The target was a Pseudomonas protein containing a lysine-specific metallo-endopeptidase domain. The site we'll look at was a helical surface rich in arginine, with a tryptophan near its middle and a group of tyrosines at one end.

The target sequence, possibly just one domain of the protein, was: MPVRPLTSSENRTFRAARWAALRSLNYTIDQLNAGNATVARVWMGVAHPQNLQELARRLGLIRTALSNIHQNQVFYDTDPQADWFAKVNVNLQGPAHVITVAHPFFEAPTYGNDSRAGTLIHETSHFRDVLNTDDNADGRDACLRLVQQAQQHDGNLNAVINNADSWEYLVEDTY

The starting design was this 74-residue minibinder: MEELKEIAKKFKEYTKGKKLDVDEDYENITELFIAYLRKNYGEKAGKYYMSPKFKDEFEEYLDEFFEYFEEELK

All structures here were predicted, and every effect on binding was computed from them rather than measured. Each step mutated the working design, meaning the best one so far.

## Step 1: E27H and E70R

In the starting binder, E27 in helix 2 lay against target W19, while E70 in helix 4 formed salt bridges with target R12 and R15. With E27H and E70R, predicted binding was weaker, and the pair was dropped. The variant could not be placed reliably. Removing two acids and adding an arginine probably suited this positive surface poorly.

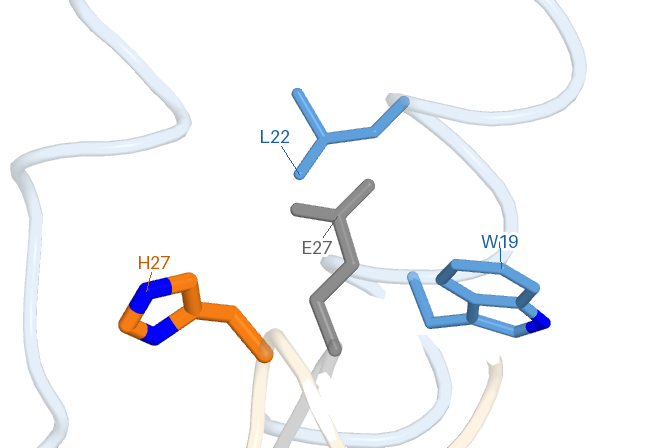
E27H overlaid on the earlier pose near target W19 and L22, with the old side chain gray, the new one orange and target residues blue. Each close-up shows one of several predicted models, with close polar atoms joined by dashes; the text goes by what most predictions agree on, which may be fewer bonds.

## Step 2: E31G and K55W

E31G removed a helix 2 side chain that grazed target W19. K55W replaced a helix 4 lysine that rested against target Y111 and Y175 and hydrogen-bonded to the latter's backbone. The calculation disfavored the pair, which was discarded. No dependable pose emerged, but either a helix loosened by glycine or the loss of the lysine's contacts could have been responsible.

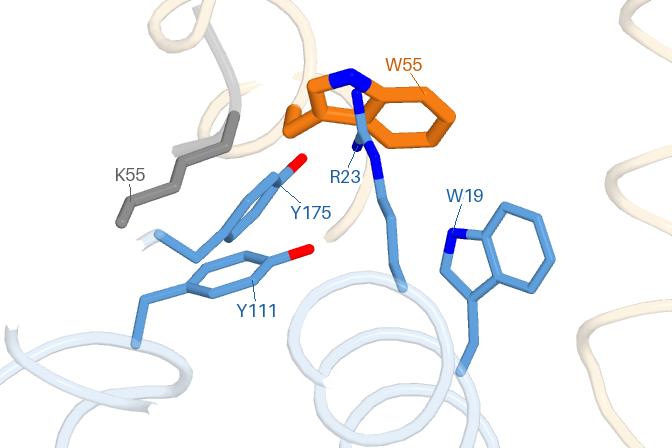
K55W overlaid on the earlier pose, with target W19, R23, Y111 and Y175.

## Step 3: Y26S and P52F

Next came Y26S and P52F. The binder's Y26, in helix 2, covered target R15, A16 and W19, and its loop residue P52 met target Y27 and Y175. Predicted affinity decreased, so neither mutation stayed. The binding mode became uncertain. Serine may have been too small to replace the ring, or phenylalanine too bulky for the proline's place.

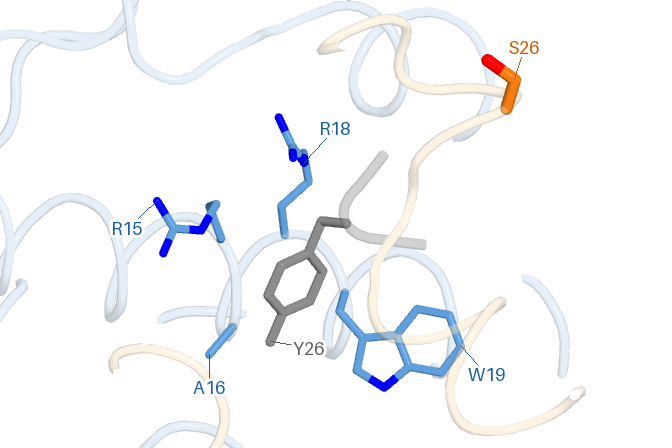
Y26S overlaid on the earlier pose, with target R15, A16, R18 and W19.

## Step 4: S51D and E67D

S51D changed a loop serine that brushed target R23, and E67D shortened a helix 4 glutamate that only just reached target R12. Together they were predicted to improve binding, and both entered the working design. Binder D51 still hardly touched R23, but D67 and the unchanged D63 now formed salt bridges with target R12. Those ion pairs may explain the gain, though neither mutation was tested alone.

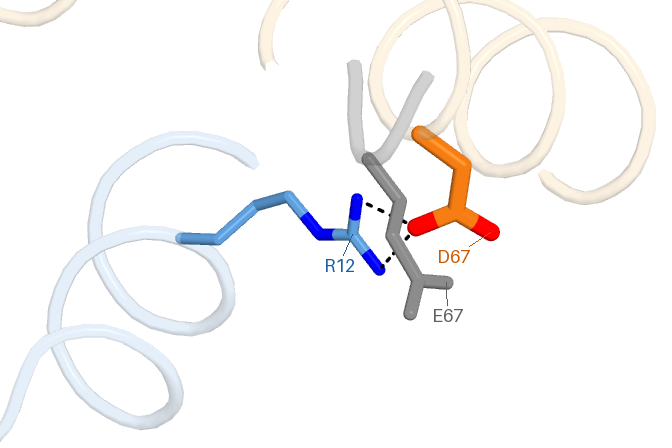
E67D beside target R12.

## Step 5: L62P and F66G

L62P and F66G both fell in helix 4, where the leucine leaned on target W19 and the phenylalanine skimmed target R12. Predicted binding was far weaker, and the pair was set aside. There was no trustworthy pose. Proline and glycine both tend to destabilize helices, so the binder probably lost structure as well as hydrophobic packing.

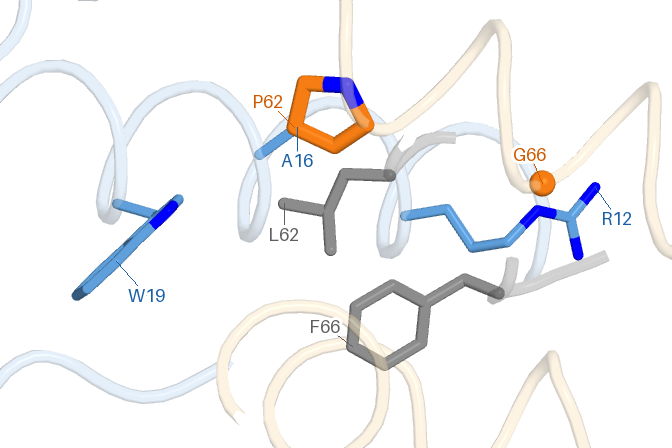
L62P and F66G, with target R12, A16 and W19.

## Step 6: M50L and D63K

M50L altered a helix 3 residue at the fringe of target R23, and D63K reversed the charge of a helix 4 partner of target R12. The calculation favored the pair, and both were carried forward.

Binder L50 remained peripheral, K63 found no steady partner, and D67 also lost its bridge to R12. That arginine instead paired with binder D23 and packed against Y26, while binder E24 gained a backbone hydrogen bond to target R15. Packing against target Q71 and L22 was lost. Handing R12 to another part of the binder may have outweighed these losses.

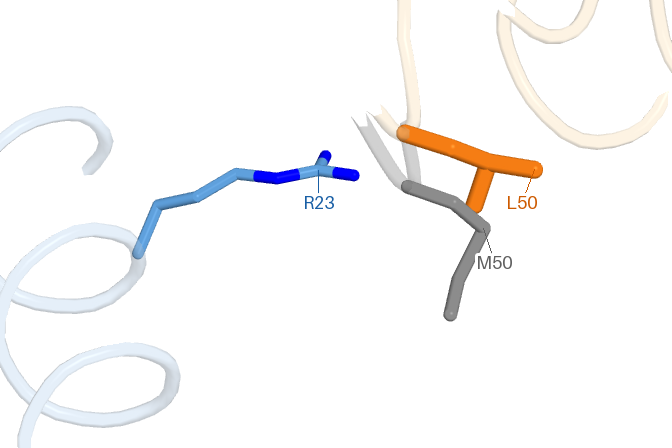
M50L beside target R23.

## Step 7: E24P and K55Q

E24P changed the loop residue whose backbone now bonded to target R15, and K55Q replaced the lysine lying against target Y111 and Y175. Predicted affinity decreased sharply, and the working design stood. No reliable complex was found. Proline may have distorted the loop, or glutamine may have lacked the lysine's reach and charge.

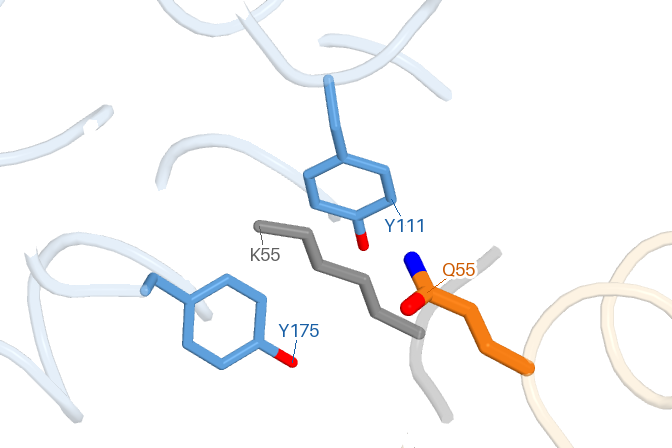
K55Q overlaid on the earlier pose, with target Y111 and Y175.

## Step 8: E59N

Binder E59, in helix 4, touched and hydrogen-bonded to target T110. The mutation E59N was predicted to be harmful and was not kept. Asparagine preserved both contacts, but elsewhere binder E27 lost its salt bridge to target R15, and Y49 its backbone hydrogen bond to target R23. Perhaps the shorter, neutral side chain shifted how the binder sat.

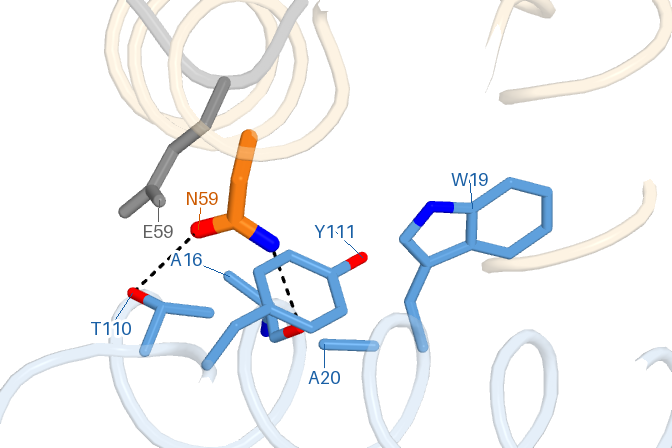
E59N, with target W19, T110 and Y111 among the residues shown.

## Step 9: I34S and P52L

I34S replaced a helix 2 isoleucine packed against target W19, and P52L replaced the proline beside target Y27 and Y175. The pair was strongly disfavored by the calculation and dropped. Without a dependable pose, we can only suspect lost hydrophobic cover on the tryptophan, an altered loop, or both.

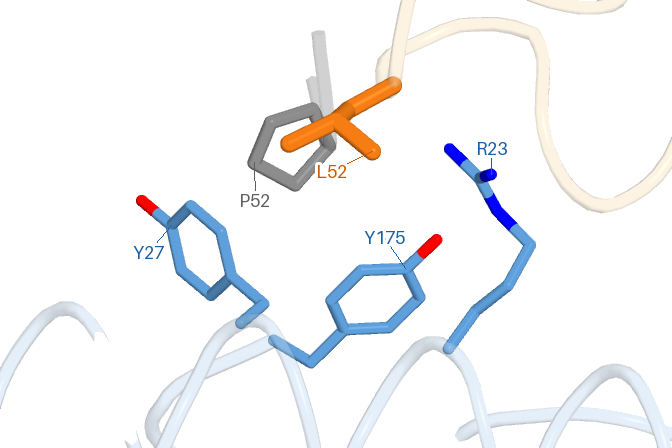
P52L, with target R23, Y27 and Y175.

## Step 10: P52V

P52V changed only that proline against target Y27 and Y175. Predicted binding was much weaker, so proline stayed. The variant had no convincing placement. Since valine is hydrophobic and similar in size, proline's ring shape and its constraint on the loop were probably what mattered.

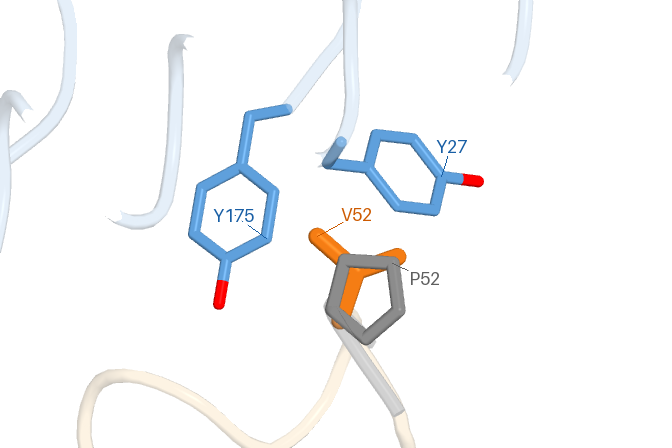
P52V beside target Y27 and Y175.

## Step 11: K55W

K55W now came alone, at the lysine contacting target Y111 and Y175. It was predicted to impair binding severely and was rejected. The pose was again unresolved. A rigid indole probably could not mimic a slender chain that lay along the tyrosines and offered its amine to the target backbone.

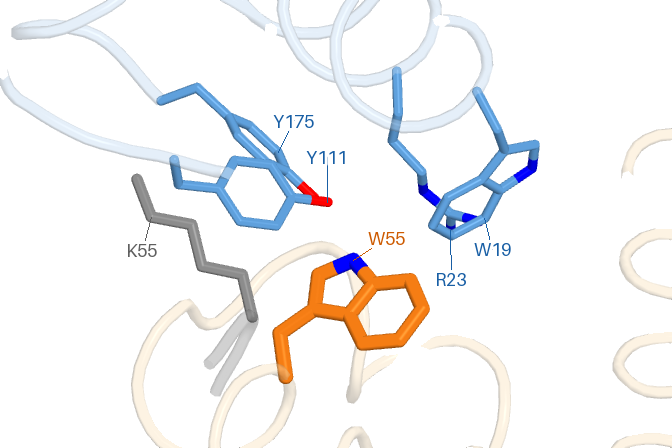
The single mutation K55W overlaid on the earlier pose, with target W19, R23, Y111 and Y175.

## Step 12: D23Y

D23Y exchanged the loop aspartate paired with target R12 for an aromatic residue. Predicted affinity increased greatly, and the mutation joined the working design. The tyrosine spread across target S8, S9 and R12 and made a backbone hydrogen bond to target N11. Its neighbor V22 gained one to R12. Broad packing and an anchored backbone were apparently worth more than an exposed salt bridge.

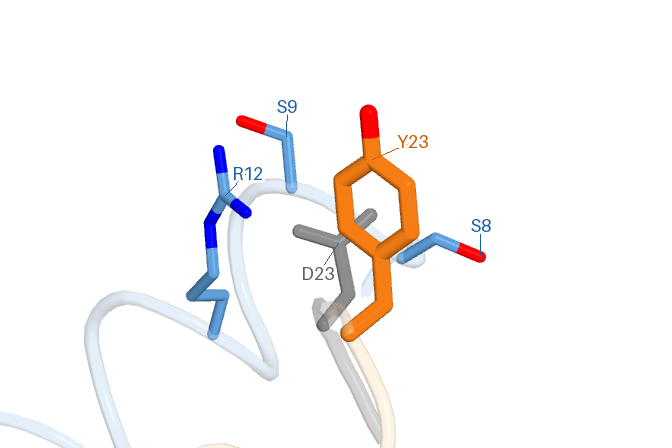
D23Y, with target S8, S9 and R12.

## Step 13: K63D

Binder K63 had no lasting target contact, and K63D restored the original aspartate. The calculation disfavored this reversal, so lysine remained. Binder D63 and D67 regained their salt bridges to target R12, and some new packing appeared. However, binder V22 lost its hydrogen bond to R12, Y23 its contact with target S9, and E27 its bond to the backbone of target W19. As in step 6, helix 4 seemed to compete with the binder's loop for one arginine.

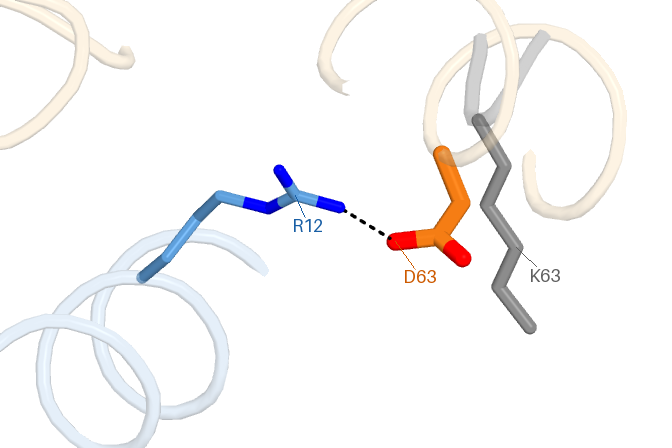
K63D beside target R12.

## Step 14: L50D

L50D put an acid in helix 3, where leucine scarcely reached target R23. It was predicted to be harmless, with binding about unchanged, and the working design kept leucine. The aspartate did pack against R23 and form a salt bridge, but the cost of stripping water from the charges may have cancelled the benefit.

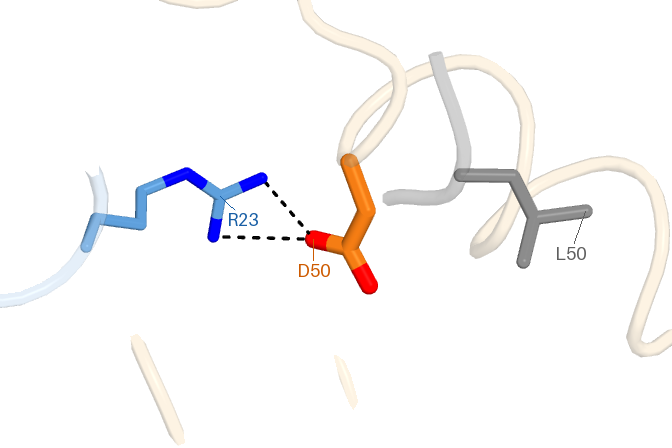
L50D beside target R23.

## Step 15: E31D and E59I

E31D and E59I changed two binder glutamates, hydrogen-bonded at this stage to target W19 and T110 respectively. Predicted binding was far weaker, and both mutations were discarded. Binder D31 kept its bond, whereas I59 could only pack against target T110 and Y111. The hydrogen bonds from binder V22 to R12 and from E27 to W19 also disappeared. Lost polarity at position 59 was a plausible cause, though E31D may have contributed.

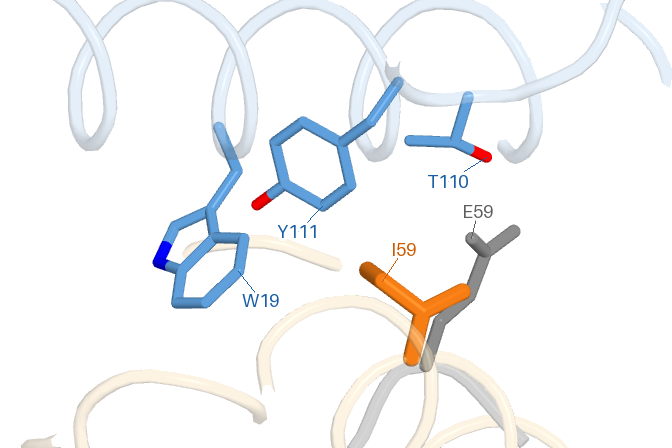
E59I, with target W19, T110 and Y111.

## Step 16: E59Q and Y61F

E59Q neutralized the partner of target T110, and Y61F removed a hydroxyl from a helix 4 residue with no regular target contact. The pair was predicted to be very harmful and was not adopted. Neither new residue engaged the target steadily, and binder residues 22 to 24 lost contacts with target S9, R12 and R15. The glutamate's charge may have helped seat the binder, but a structural role for Y61 could not be excluded.

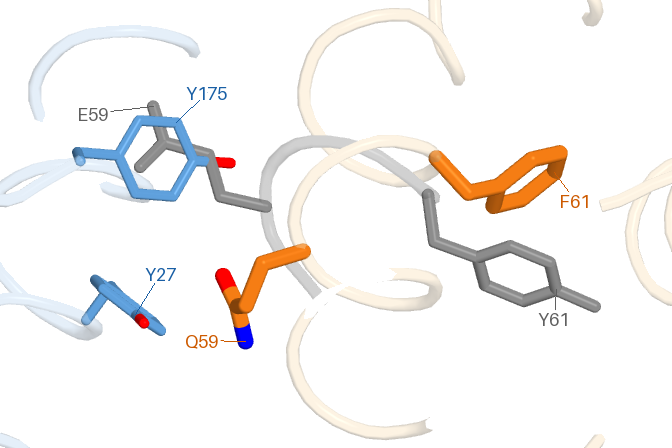
E59Q and Y61F, with the old binder overlaid on the new pose and target Y27 and Y175 shown.

## The resulting design

The best design came from step 12 and carried D23Y, M50L, S51D, D63K and E67D. Its predicted binding was far stronger than the starting design's, and its interface was modelled with confidence.

Its sequence was: MEELKEIAKKFKEYTKGKKLDVYEDYENITELFIAYLRKNYGEKAGKYYLDPKFKDEFEEYLKEFFDYFEEELK

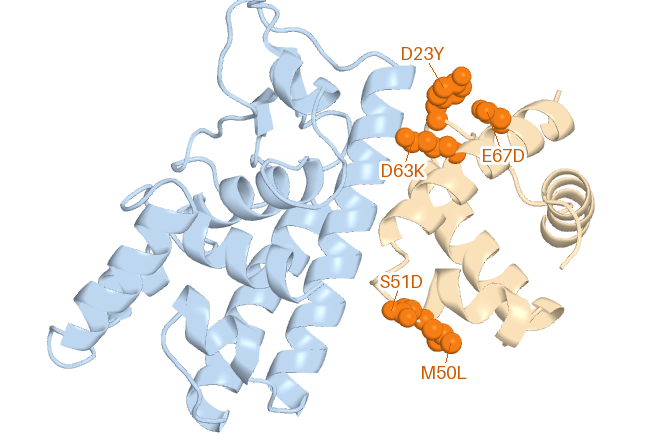
The final complex, with the target pale blue, the binder pale orange and the side chains that differ from the start as orange spheres.

So what did this target want from a binder? At one end, the predictions favored tyrosine at binder position 23, in a loop making backbone hydrogen bonds to target N11, R12 and R15. Beside it sat the ring of Y26 and the acids E24 and E27, facing the arginines. In the middle, binder T30, I34 and F58 packed around target W19, and E31 hydrogen-bonded to it, although none was tested alone. At the other end, single mutations supported proline at 52 and lysine at 55 against the target's tyrosines, and glutamate at 59 against its T110.

The predictions disfavored replacing those three residues, and they disfavored combinations that shrank packing side chains or put proline or glycine into helices. Nor did they reward every added salt bridge: an acid at binder position 50 made little difference, and one at 63 weakened predicted binding, probably by drawing target R12 away from the loop.